# Side-chain replacements in an antibody Fv against a bacteriocin immunity protein

The target was a bacteriocin immunity protein from a hydrothermal vent metagenome.

Target sequence: MPTKESVEYEWETLIQRLRNREATTQELQETLALLLKYHAKVPKKLDEKYAELFLLLCNHPNTNKKLIIDFDKALERKNPDSVKAINKALMQGLNARG

Starting Fv, with heavy (H:) and light (L:) chains each numbered sequentially: VH: QVQLVQSGAEVKKPGSSVKVSCKASGYTIEFHFTHWVRQAPGQGLEWIGYILPIKGKTEYNQKFKDKATITADESTNTAYMELSSLRSEDTAVYYCARIKDNSSYWGQGTLVTVSS VL: DIQMTQSPSTLSASVGDRVTITCSASSSISYVHWYQQKPGKAPKLLIYTTSNLQSGVPARFSGSGSGTEFTLTISSLQPDDFATYYCHQQINMLTTFGQGTKVEVK

Modelled complex:
């Protein structure tokens, strides 16, 4: 039986927080910190989950340069073998930004 | 509204250089790819390269790697392309553009004429 | 690197004609975009992602294709359609244009 804390940190729960267009910059930062803590493993090949993550982050109304760059750098540090995949996802997310 | 406004036409001698500016309005260039494309008289479009300022990243068509240098100044929301060692075959209209899958915005073009 | 070859390079046509322009890629790609350019003007996006009309583009324009072969069709050519057309692809922001197809008055 999952605990309330376990359900709160599941991937889909955190992604829904990024899909919330009303999330504040601080709420985005908190969500990204949790993603780095519980879901930091990125495969060498571009993962569809992380491609969506960067799309949501880069296109959120309350995102900014610091949030995007700090998250990218932290994720790359945790995944030295997947830096190419992470950069590709980031560049695709930025290319979708209006 | 998104708009790209380029610097005016240039007439240059062979061996000199030129720097073309591309000022963006309606968006912040820092988060977007700014492309440069040239078109020689009566010819097609040739991609030169892009800059993505947030990452400090540039990419070039191999043909232009030793010819063009693309930069950006986020404080003035302006991209630049410098062409070095100009030759007569560098005579062309040069465009800056924000090119995406479902939208594109182009500057008005800058004619660079290289002649003796 | 992807090479894009358009056919024909020049096409003479009359108002009312059905016009078809082809674009061949050197290897399989997911989609192409189509641009229209008139003399002295920057290119204008007509069709994105193979078959989607850009806002404000007349319904006489259509696009299709997959893999290495793509087409732009103008069902009934109008005076405003005499222009040069380019196919375009972009992979990881690395951009390639076809050499262009000039559609001119017969």
């Amino acid at each position: 039986m999952p605990t309330k804390e376990s359900v709160e940190y599941e991937w889909e729960t955190l992604i829904q927080r990024l899909r919330n267009r009303e999330a504040t910059t601080q709420e985005l930062q908190e969500t990204l910190a949790l993603l780095l803590k519980y879901h930091a493993k990125v495969p060498k090949k571009l993962d569809e989950k992380y491609a969506e993550l960067f799309l949501l982050l880069c296109n959120h109304p309350n995102t900014n340069k610091k949030l995007i760059i700090d998250f990218d750098k932290a994720l790359e540090r945790k995944n030295p073998d997947s830096v190419k995949a992470i950069n590709k996802a980031l560049m695709q997310g930025l290319n979708a930004r209006g | 509204q998104v708009q790209l406004v380029q610097s005016g036409a240039e007439v240059k001698k062979p061996g000199s250089s030129v720097k073309v500016s591309c000022k963006a309005s309606g968006y912040t260039i820092e988060f977007h790819f700014t492309h440069w494309v040239r078109q020689a008289p009566g010819q097609g479009l040739e991609w030169i390269g892009y800059i993505l300022p947030i990452k400090g990243k540039t990419e070039y068509n191999q043909k232009f790697k030793d010819k063009a240098t693309i930069t950006a100044d986020e404080s003035t929301n302006t991209a630049y392309m410098e062409l070095s060692s100009l030759r007569s075959e560098d005579t062309a209209v040069y465009y800056c553009a924000r090119i995406k899958d479902n939208s594109s915005y182009w500057g008005q073009g800058t004619l660079v004429t290289v002649s003796s | 690197d992807i090479q894009m070859t358009q056919s024909p390079s020049t096409l003479s046509a009359s108002v009312g004609d059905r016009v078809t322009i082809t674009c061949s890629a050197s290897s399989s790609i997911s989609y192409v975009h189509w641009y229209q350019q008139k003399p002295g003007k920057a290119p204008k996006l007509l069709i994105y992602t193979t078959s989607n009309l850009q806002s404000g583009v007349p319904a006489r324009f259509s696009g299709s294709g997959s893999g290495t072969e793509f087409t732009l069709t103008i069902s009934s050519l109008q005076p405003d359609d005499f222009a040069t057309y380019y196919c375009h692809q972009q992979i990881n922001m690395l951009t390639t244009f076809g050499q262009g197809t000039k559609v001119e008055v017969k």

All structures and binding effects described here were predicted by computation, and none was measured.

## 1. H:E30D and H:K55V

H:Glu30 in CDR-H1 formed a salt bridge with target Lys65 (target residues carry no prefix). H:Lys55 in CDR-H2 paired with Asp72, hydrogen-bonded to Asn87 and lay against Leu90. With both replaced, the variant scored far below the starting design. It had no reliable pose, but valine can make neither of the lysine's polar bonds, a plausible cause.

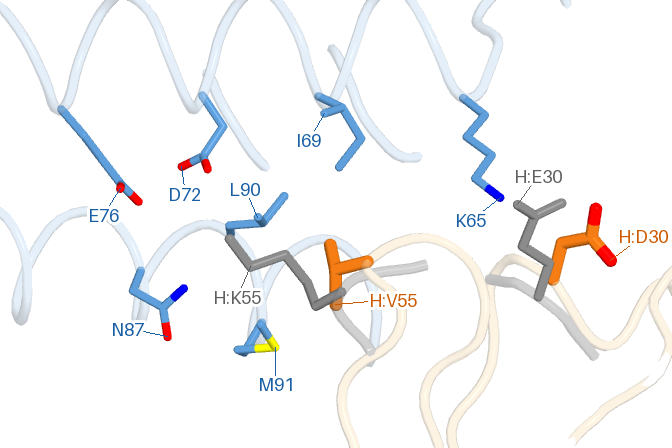
H:K55V and H:E30D with Lys65, Asp72 and Asn87, showing old side chains in gray, new ones in orange and target residues in blue. Only one of the repeated predictions is pictured each time, with dashes for its possible hydrogen bonds; some don't hold up in repeat predictions, and the text doesn't count them.

## 2. H:H32Y and H:K100T

H:His32 rested on Arg97 and Gly98 at the target's C-terminus and bonded to the Gly98 backbone, while H:Lys100 in CDR-H3 bonded to the backbones of Asn95 and Arg97. The modelled interaction became much stronger, and this variant became the running best.

H:Tyr32 kept the Arg97 packing and Gly98 bond. H:Thr100 only grazed the target, but its neighbour H:Asp101 now packed against Asn95 and hydrogen-bonded to it, including backbone to backbone. The shorter side chain may have let the loop settle, although neither replacement was tested alone.

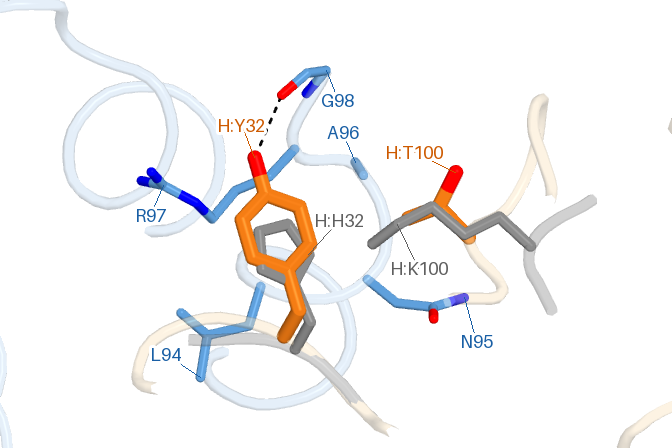
H:H32Y and H:K100T with target Asn95, Arg97 and Gly98.

## 3. H:F31V and H:K55M

The H:Phe31 ring touched Asn64, Lys65, Ile68 and Arg97, and H:Lys55 held Asp72, Asn87 and Leu90. By the score, the result was far inferior to the running best. The Fv docked differently, with H:Val31 on Ala33, Leu34 and Lys37, and H:Met55 on Leu36 and Phe71. Losing both bulk and charge probably undermined the original pose.

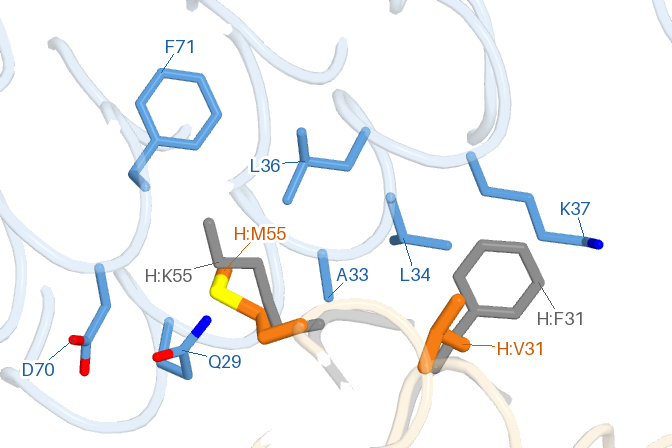
H:K55M and H:F31V with target Ala33, Leu36 and Phe71, the old binder superimposed on the new pose.

## 4. H:I54E and H:K55R

H:Ile54 sat against Lys65, Ile68 and Ile69, beside the bridge from H:Lys55 to Asp72. The modelled interaction weakened sharply. H:Arg55 kept the lysine's partners and added Glu76, but H:Glu54 merely brushed Ile69, and H:Tyr32 lost its Gly98 bond. A carboxylate probably suited this hydrophobic patch poorly.

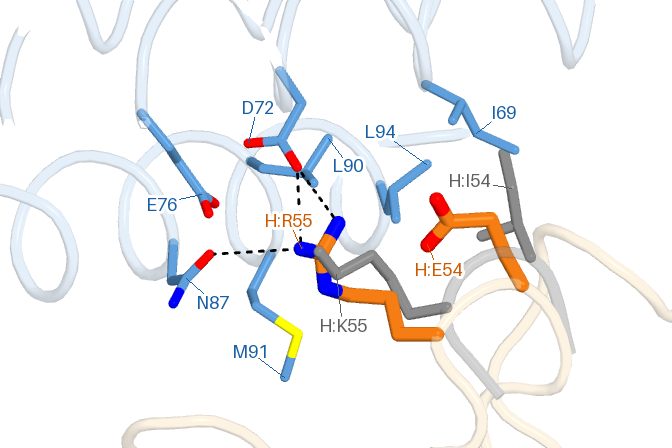
H:K55R and H:I54E with target Ile69, Asp72 and Glu76.

## 5. H:I54R and H:R98K

H:Ile54 covered the patch around Ile68 and Ile69, whereas H:Arg98 in CDR-H3 scarcely reached Gly98. The pair scored far below the running best, and no dependable pose emerged. As with glutamate, a charge at H:54 was the likelier culprit.

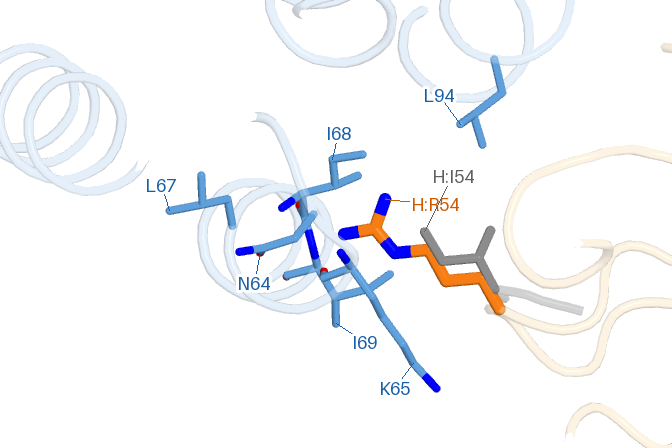
H:I54R with target Lys65, Ile68 and Ile69, the variant superimposed on the earlier pose.

## 6. H:E30K and H:Y32F

H:Glu30 paired with Lys65, and H:Tyr32 lay on Arg97 while bonding to Gly98. This variant proved far inferior by the score and could not be placed with confidence. Repulsion between H:Lys30 and Lys65, loss of the tyrosine hydroxyl, or both could have been responsible.

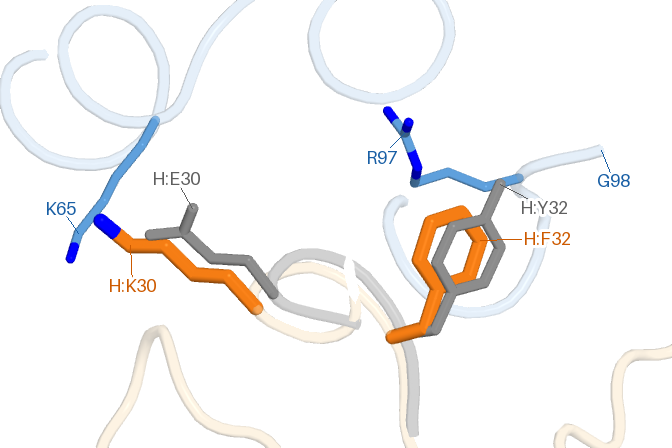
H:Y32F and H:E30K with target Lys65, Arg97 and Gly98, the variant overlaid on the earlier pose.

## 7. H:K55L and H:R98L

Leucines replaced H:Lys55, the partner of Asp72 and Asn87, and H:Arg98, which skimmed Gly98. The modelled interaction got weaker. H:Leu55 packed against Leu90 and Leu94, while H:Leu98 made no consistent contact. Hydrophobic packing apparently did not repay the lost polar bonds.

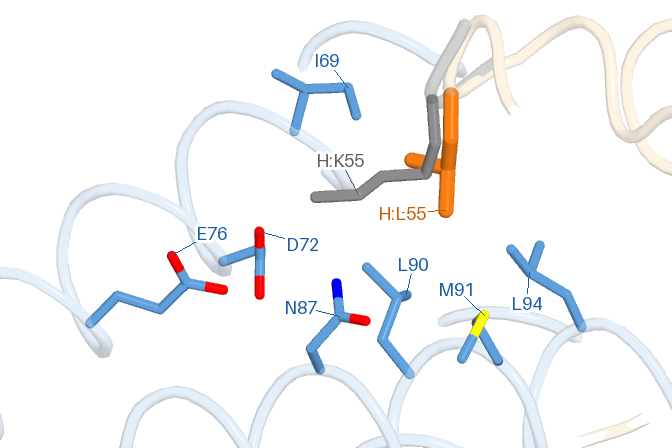
H:K55L with target Asp72, Asn87, Leu90 and Leu94.

## 8. H:F33W and H:I54M

H:Phe33 in CDR-H1 rested on Met91 and Asn95, and H:Ile54 on Lys65, Ile68 and Ile69. The variant scored below the running best. Both new residues kept those contacts and reached Leu94, but the H:Glu30 salt bridge and the backbone-to-backbone bond of H:Asp101 disappeared. The longer side chains may have displaced their neighbours.

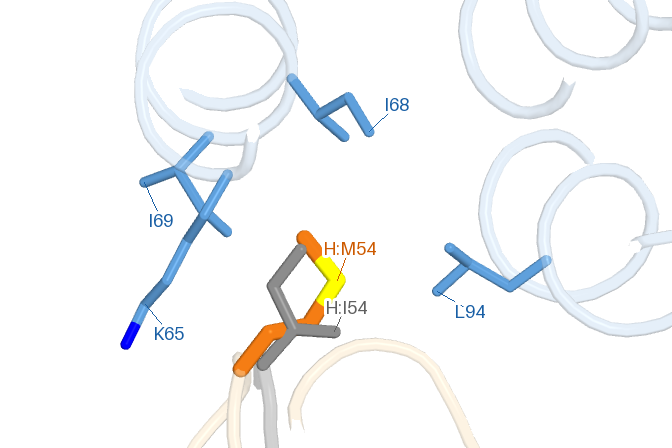
H:I54M with target Lys65, Ile68, Ile69 and Leu94.

## 9. H:F33V and H:T100I

H:Phe33 covered Met91 and Asn95, while H:Thr100 lightly touched Asn95 and Arg97. Replacing them left the modelled interaction much weaker, without a trustworthy pose. Valine may have been too short to fill the ring's place, though isoleucine beside polar target backbone could also have contributed.

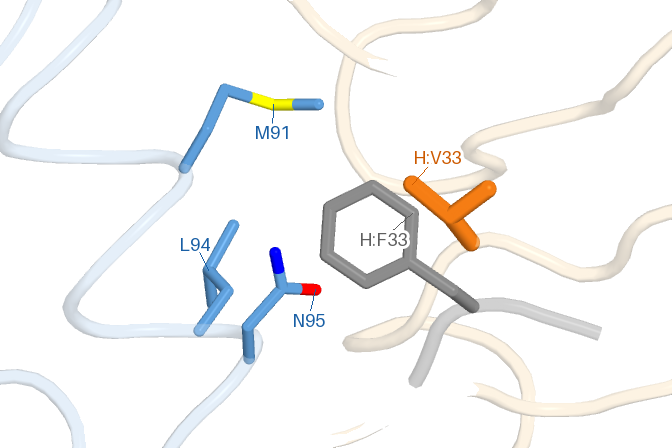
H:F33V with target Met91, Leu94 and Asn95.

## 10. H:I54F and H:D101Y

Aromatic residues replaced H:Ile54, on Lys65, Ile68 and Ile69, and H:Asp101, which gripped Asn95. The design fell far below the running best by the score. H:Phe54 traded Lys65 for Leu90 and Leu94. H:Tyr101 kept the backbone pairing with Asn95 but otherwise left it for Ala96. The lost polar bonding may have mattered, as may the bulk at H:54.

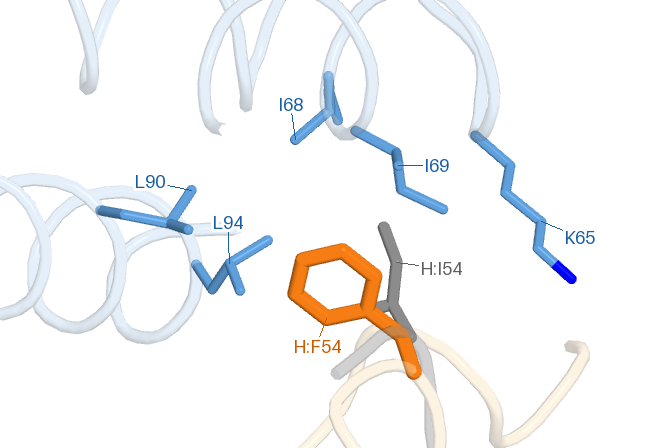
H:I54F with target Ile68, Ile69, Leu90 and Leu94.

## 11. H:Y32W and H:F33L

H:Tyr32 engaged Arg97 and Gly98, and H:Phe33 engaged Met91 and Asn95. A large weakening of the modelled interaction followed. H:Trp32 stayed on Arg97 without bonding to Gly98, and H:Leu33 retained only Met91. The indole probably could not place a hydrogen-bond donor where tyrosine had.

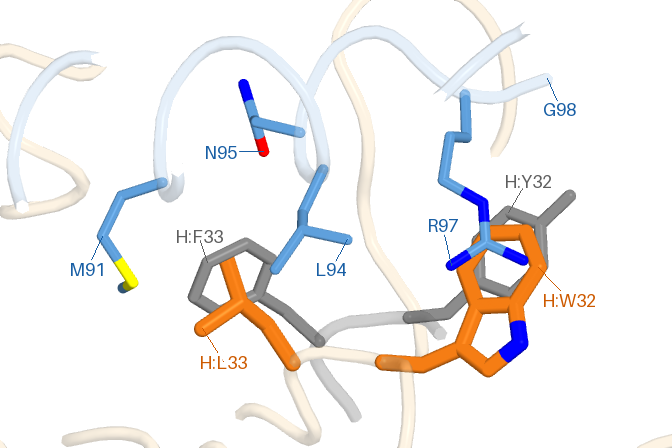
H:F33L and H:Y32W with target Met91, Asn95, Arg97 and Gly98.

## 12. H:F31I and H:Y32I

H:Phe31 spanned Asn64, Lys65, Ile68 and Arg97, next to H:Tyr32 on Arg97 and Gly98. The double isoleucine variant was inferior by the score. H:Ile31 kept Lys65 and Arg97, while H:Ile32 hardly reached Arg97 and made no Gly98 bond. Short, beta-branched side chains seemed to cover this surface less well.

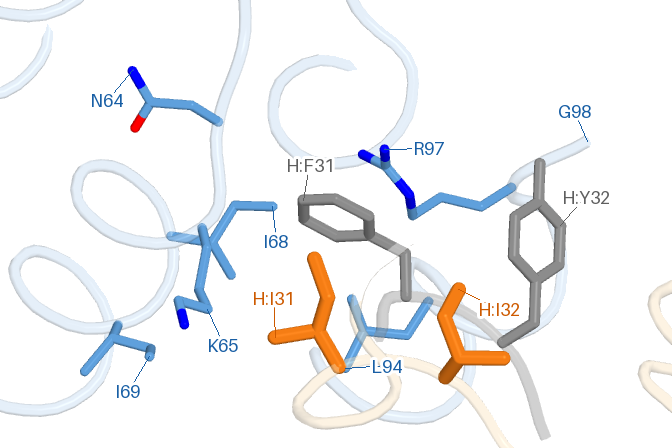
H:F31I and H:Y32I with target Lys65, Ile68, Arg97 and Gly98.

## 13. H:F31L and H:F33I

Aliphatic residues replaced H:Phe31, which touched Asn64, Lys65, Ile68 and Arg97, and H:Phe33, on Met91 and Asn95. This combination scored below the running best. H:Leu31 exchanged Asn64 for Leu94 and remained well packed. H:Ile33 made only glancing contact, which made it the more likely liability.

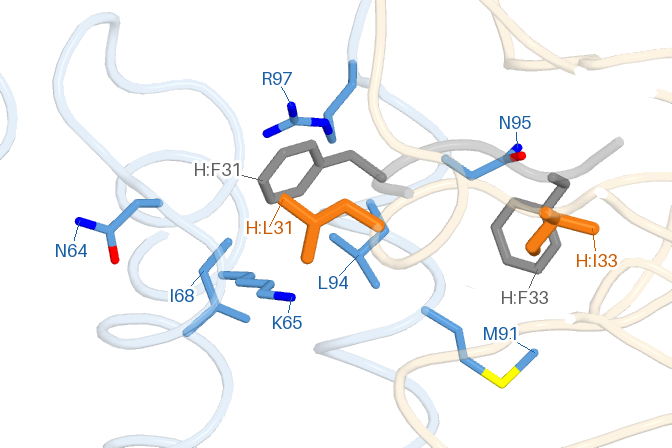
H:F31L and H:F33I with target Ile68, Met91, Leu94 and Asn95.

## 14. H:L52M and H:I54V

In CDR-H2, H:Leu52 touched Leu94, and H:Ile54 touched Lys65, Ile68 and Ile69. The modelled interaction weakened. H:Met52 added Met91, and H:Val54 swapped Ile68 for Leu94. These contacts did not clearly explain the decline.

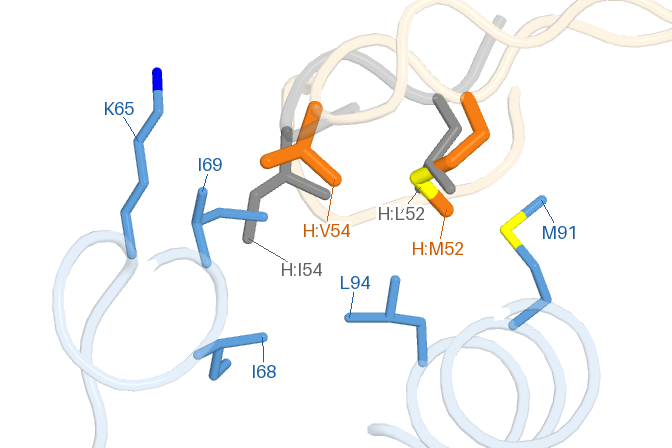
H:I54V and H:L52M with target Ile68, Ile69, Met91 and Leu94.

## 15. H:Y32D and H:K55R

H:Tyr32 held Arg97 and Gly98, and H:Lys55 held Asp72, Asn87 and Leu90. The variant scored far below the running best. H:Asp32 formed a salt bridge with Arg97 but gave up the ring's packing and the Gly98 bond, and here H:Arg55 missed Asp72. The new ion pair was apparently poor compensation.

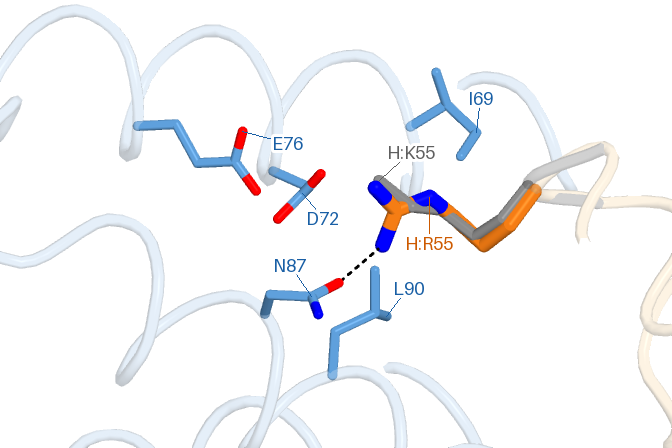
H:K55R with target Asp72, Asn87 and Leu90.

## 16. H:F31L and L:M93F

H:Phe31 contacted Asn64, Lys65, Ile68 and Arg97, while L:Met93 in CDR-L3 lay across Met91, Gln92 and Asn95. Superior by the score, this variant became the running best.

H:Leu31 again reached Leu94 in place of Asn64, and L:Phe93 kept the methionine's partners. H:Tyr32 gained a hydrogen bond to Arg97 and H:Arg98 one to the Gly98 backbone, although H:Ile54 lost Lys65 and Ile68. Leucine may have fitted better between the helices, or the rigid ring may have packed better than methionine; the effects were not separated.

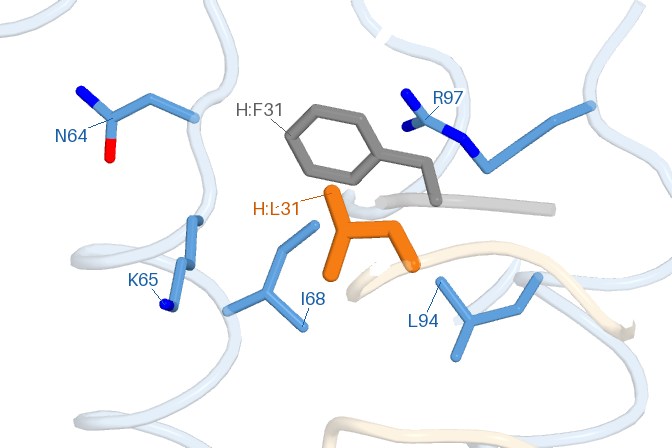
H:F31L with target Lys65, Ile68, Leu94 and Arg97.

## 17. H:E30D and H:F33L

H:Glu30 still paired with Lys65, and H:Phe33 still covered Met91 and Asn95. The variant scored about level with the running best and was not carried forward. H:Asp30 preserved the salt bridge. H:Leu33 lost Asn95, but new packing by H:Asp101 on Asn95 and H:Tyr50 on Met91 perhaps compensated. This tolerance pointed to H:K55V and H:Y32W as the costly replacements in variants 1 and 11, albeit on different backgrounds.

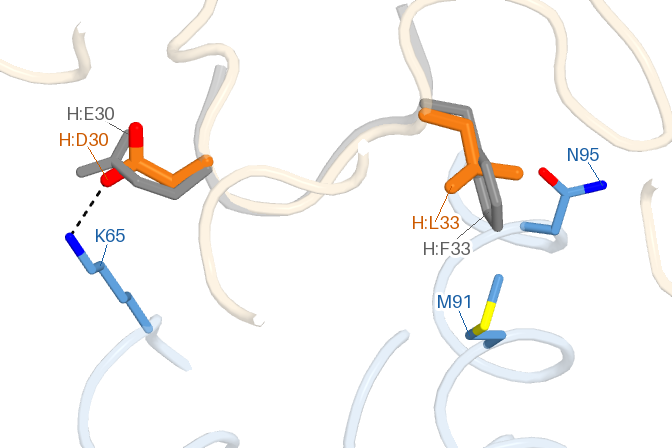
H:F33L and H:E30D with target Lys65, Met91 and Asn95.

## 18. H:E30S and H:N102T

H:Glu30 made its salt bridge with Lys65, and H:Asn102 in CDR-H3 bonded to the Ala96 backbone. The modelled interaction got stronger, giving a new running best. H:Ser30 touched Lys65 without an ion pair, H:Thr102 only skimmed Ala96 through Gly98, and H:Ile54 regained Lys65. The contacts offered no clear reason for the gain, but a salt bridge from framework H:Glu74 to Lys65 in this design may have made H:Glu30 dispensable.

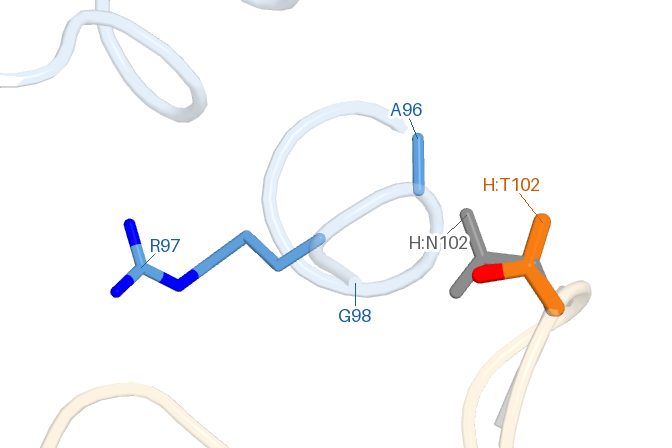
H:N102T with target Ala96, Arg97 and Gly98.

## The final design and the target's preferences

Variant 18 was the overall best, carrying H:E30S, H:F31L, H:H32Y, H:K100T, H:N102T and L:M93F. It scored far above the starting design, and its interface was predicted with confidence.

Final sequence: VH: QVQLVQSGAEVKKPGSSVKVSCKASGYTISLYFTHWVRQAPGQGLEWIGYILPIKGKTEYNQKFKDKATITADESTNTAYMELSSLRSEDTAVYYCARITDTSSYWGQGTLVTVSS VL: DIQMTQSPSTLSASVGDRVTITCSASSSISYVHWYQQKPGKAPKLLIYTTSNLQSGVPARFSGSGSGTEFTLTISSLQPDDFATYYCHQQINFLTTFGQGTKVEVK

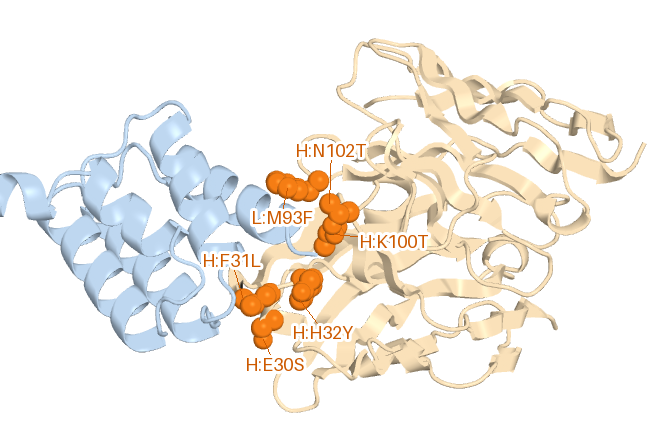
The final complex, with the target in pale blue, the binder in pale orange and side chains that differ from the start as orange spheres.

The predictions favored a closely fitted hydrophobic centre on the target's helices. Leucine at H:31 and H:52 and isoleucine at H:54 covered Ile68, Ile69 and Leu94, while phenylalanines at H:33 and L:93 covered Met91 and Asn95. Leucine at H:33 was tolerated in one combination.

Around that centre, they favored specific polar partners. Lysine at H:55 ended up paired with Asp72 and Glu76, and every variant that replaced it scored lower, even with arginine. Tyrosine at H:32 offered both a ring for Arg97 and a hydrogen bond for Gly98. Threonine at H:100 and aspartate at H:101 bonded to the Arg97 backbone and to Asn95, respectively. An acid at H:30 was optional.

Since replacements always came in pairs, individual blame remained an inference. With that caution, the predictions argued against charge or extra bulk at H:54, uncharged residues at H:55, lysine at H:30, beta-branched residues at H:31 through H:33, and giving up the tyrosine at H:32.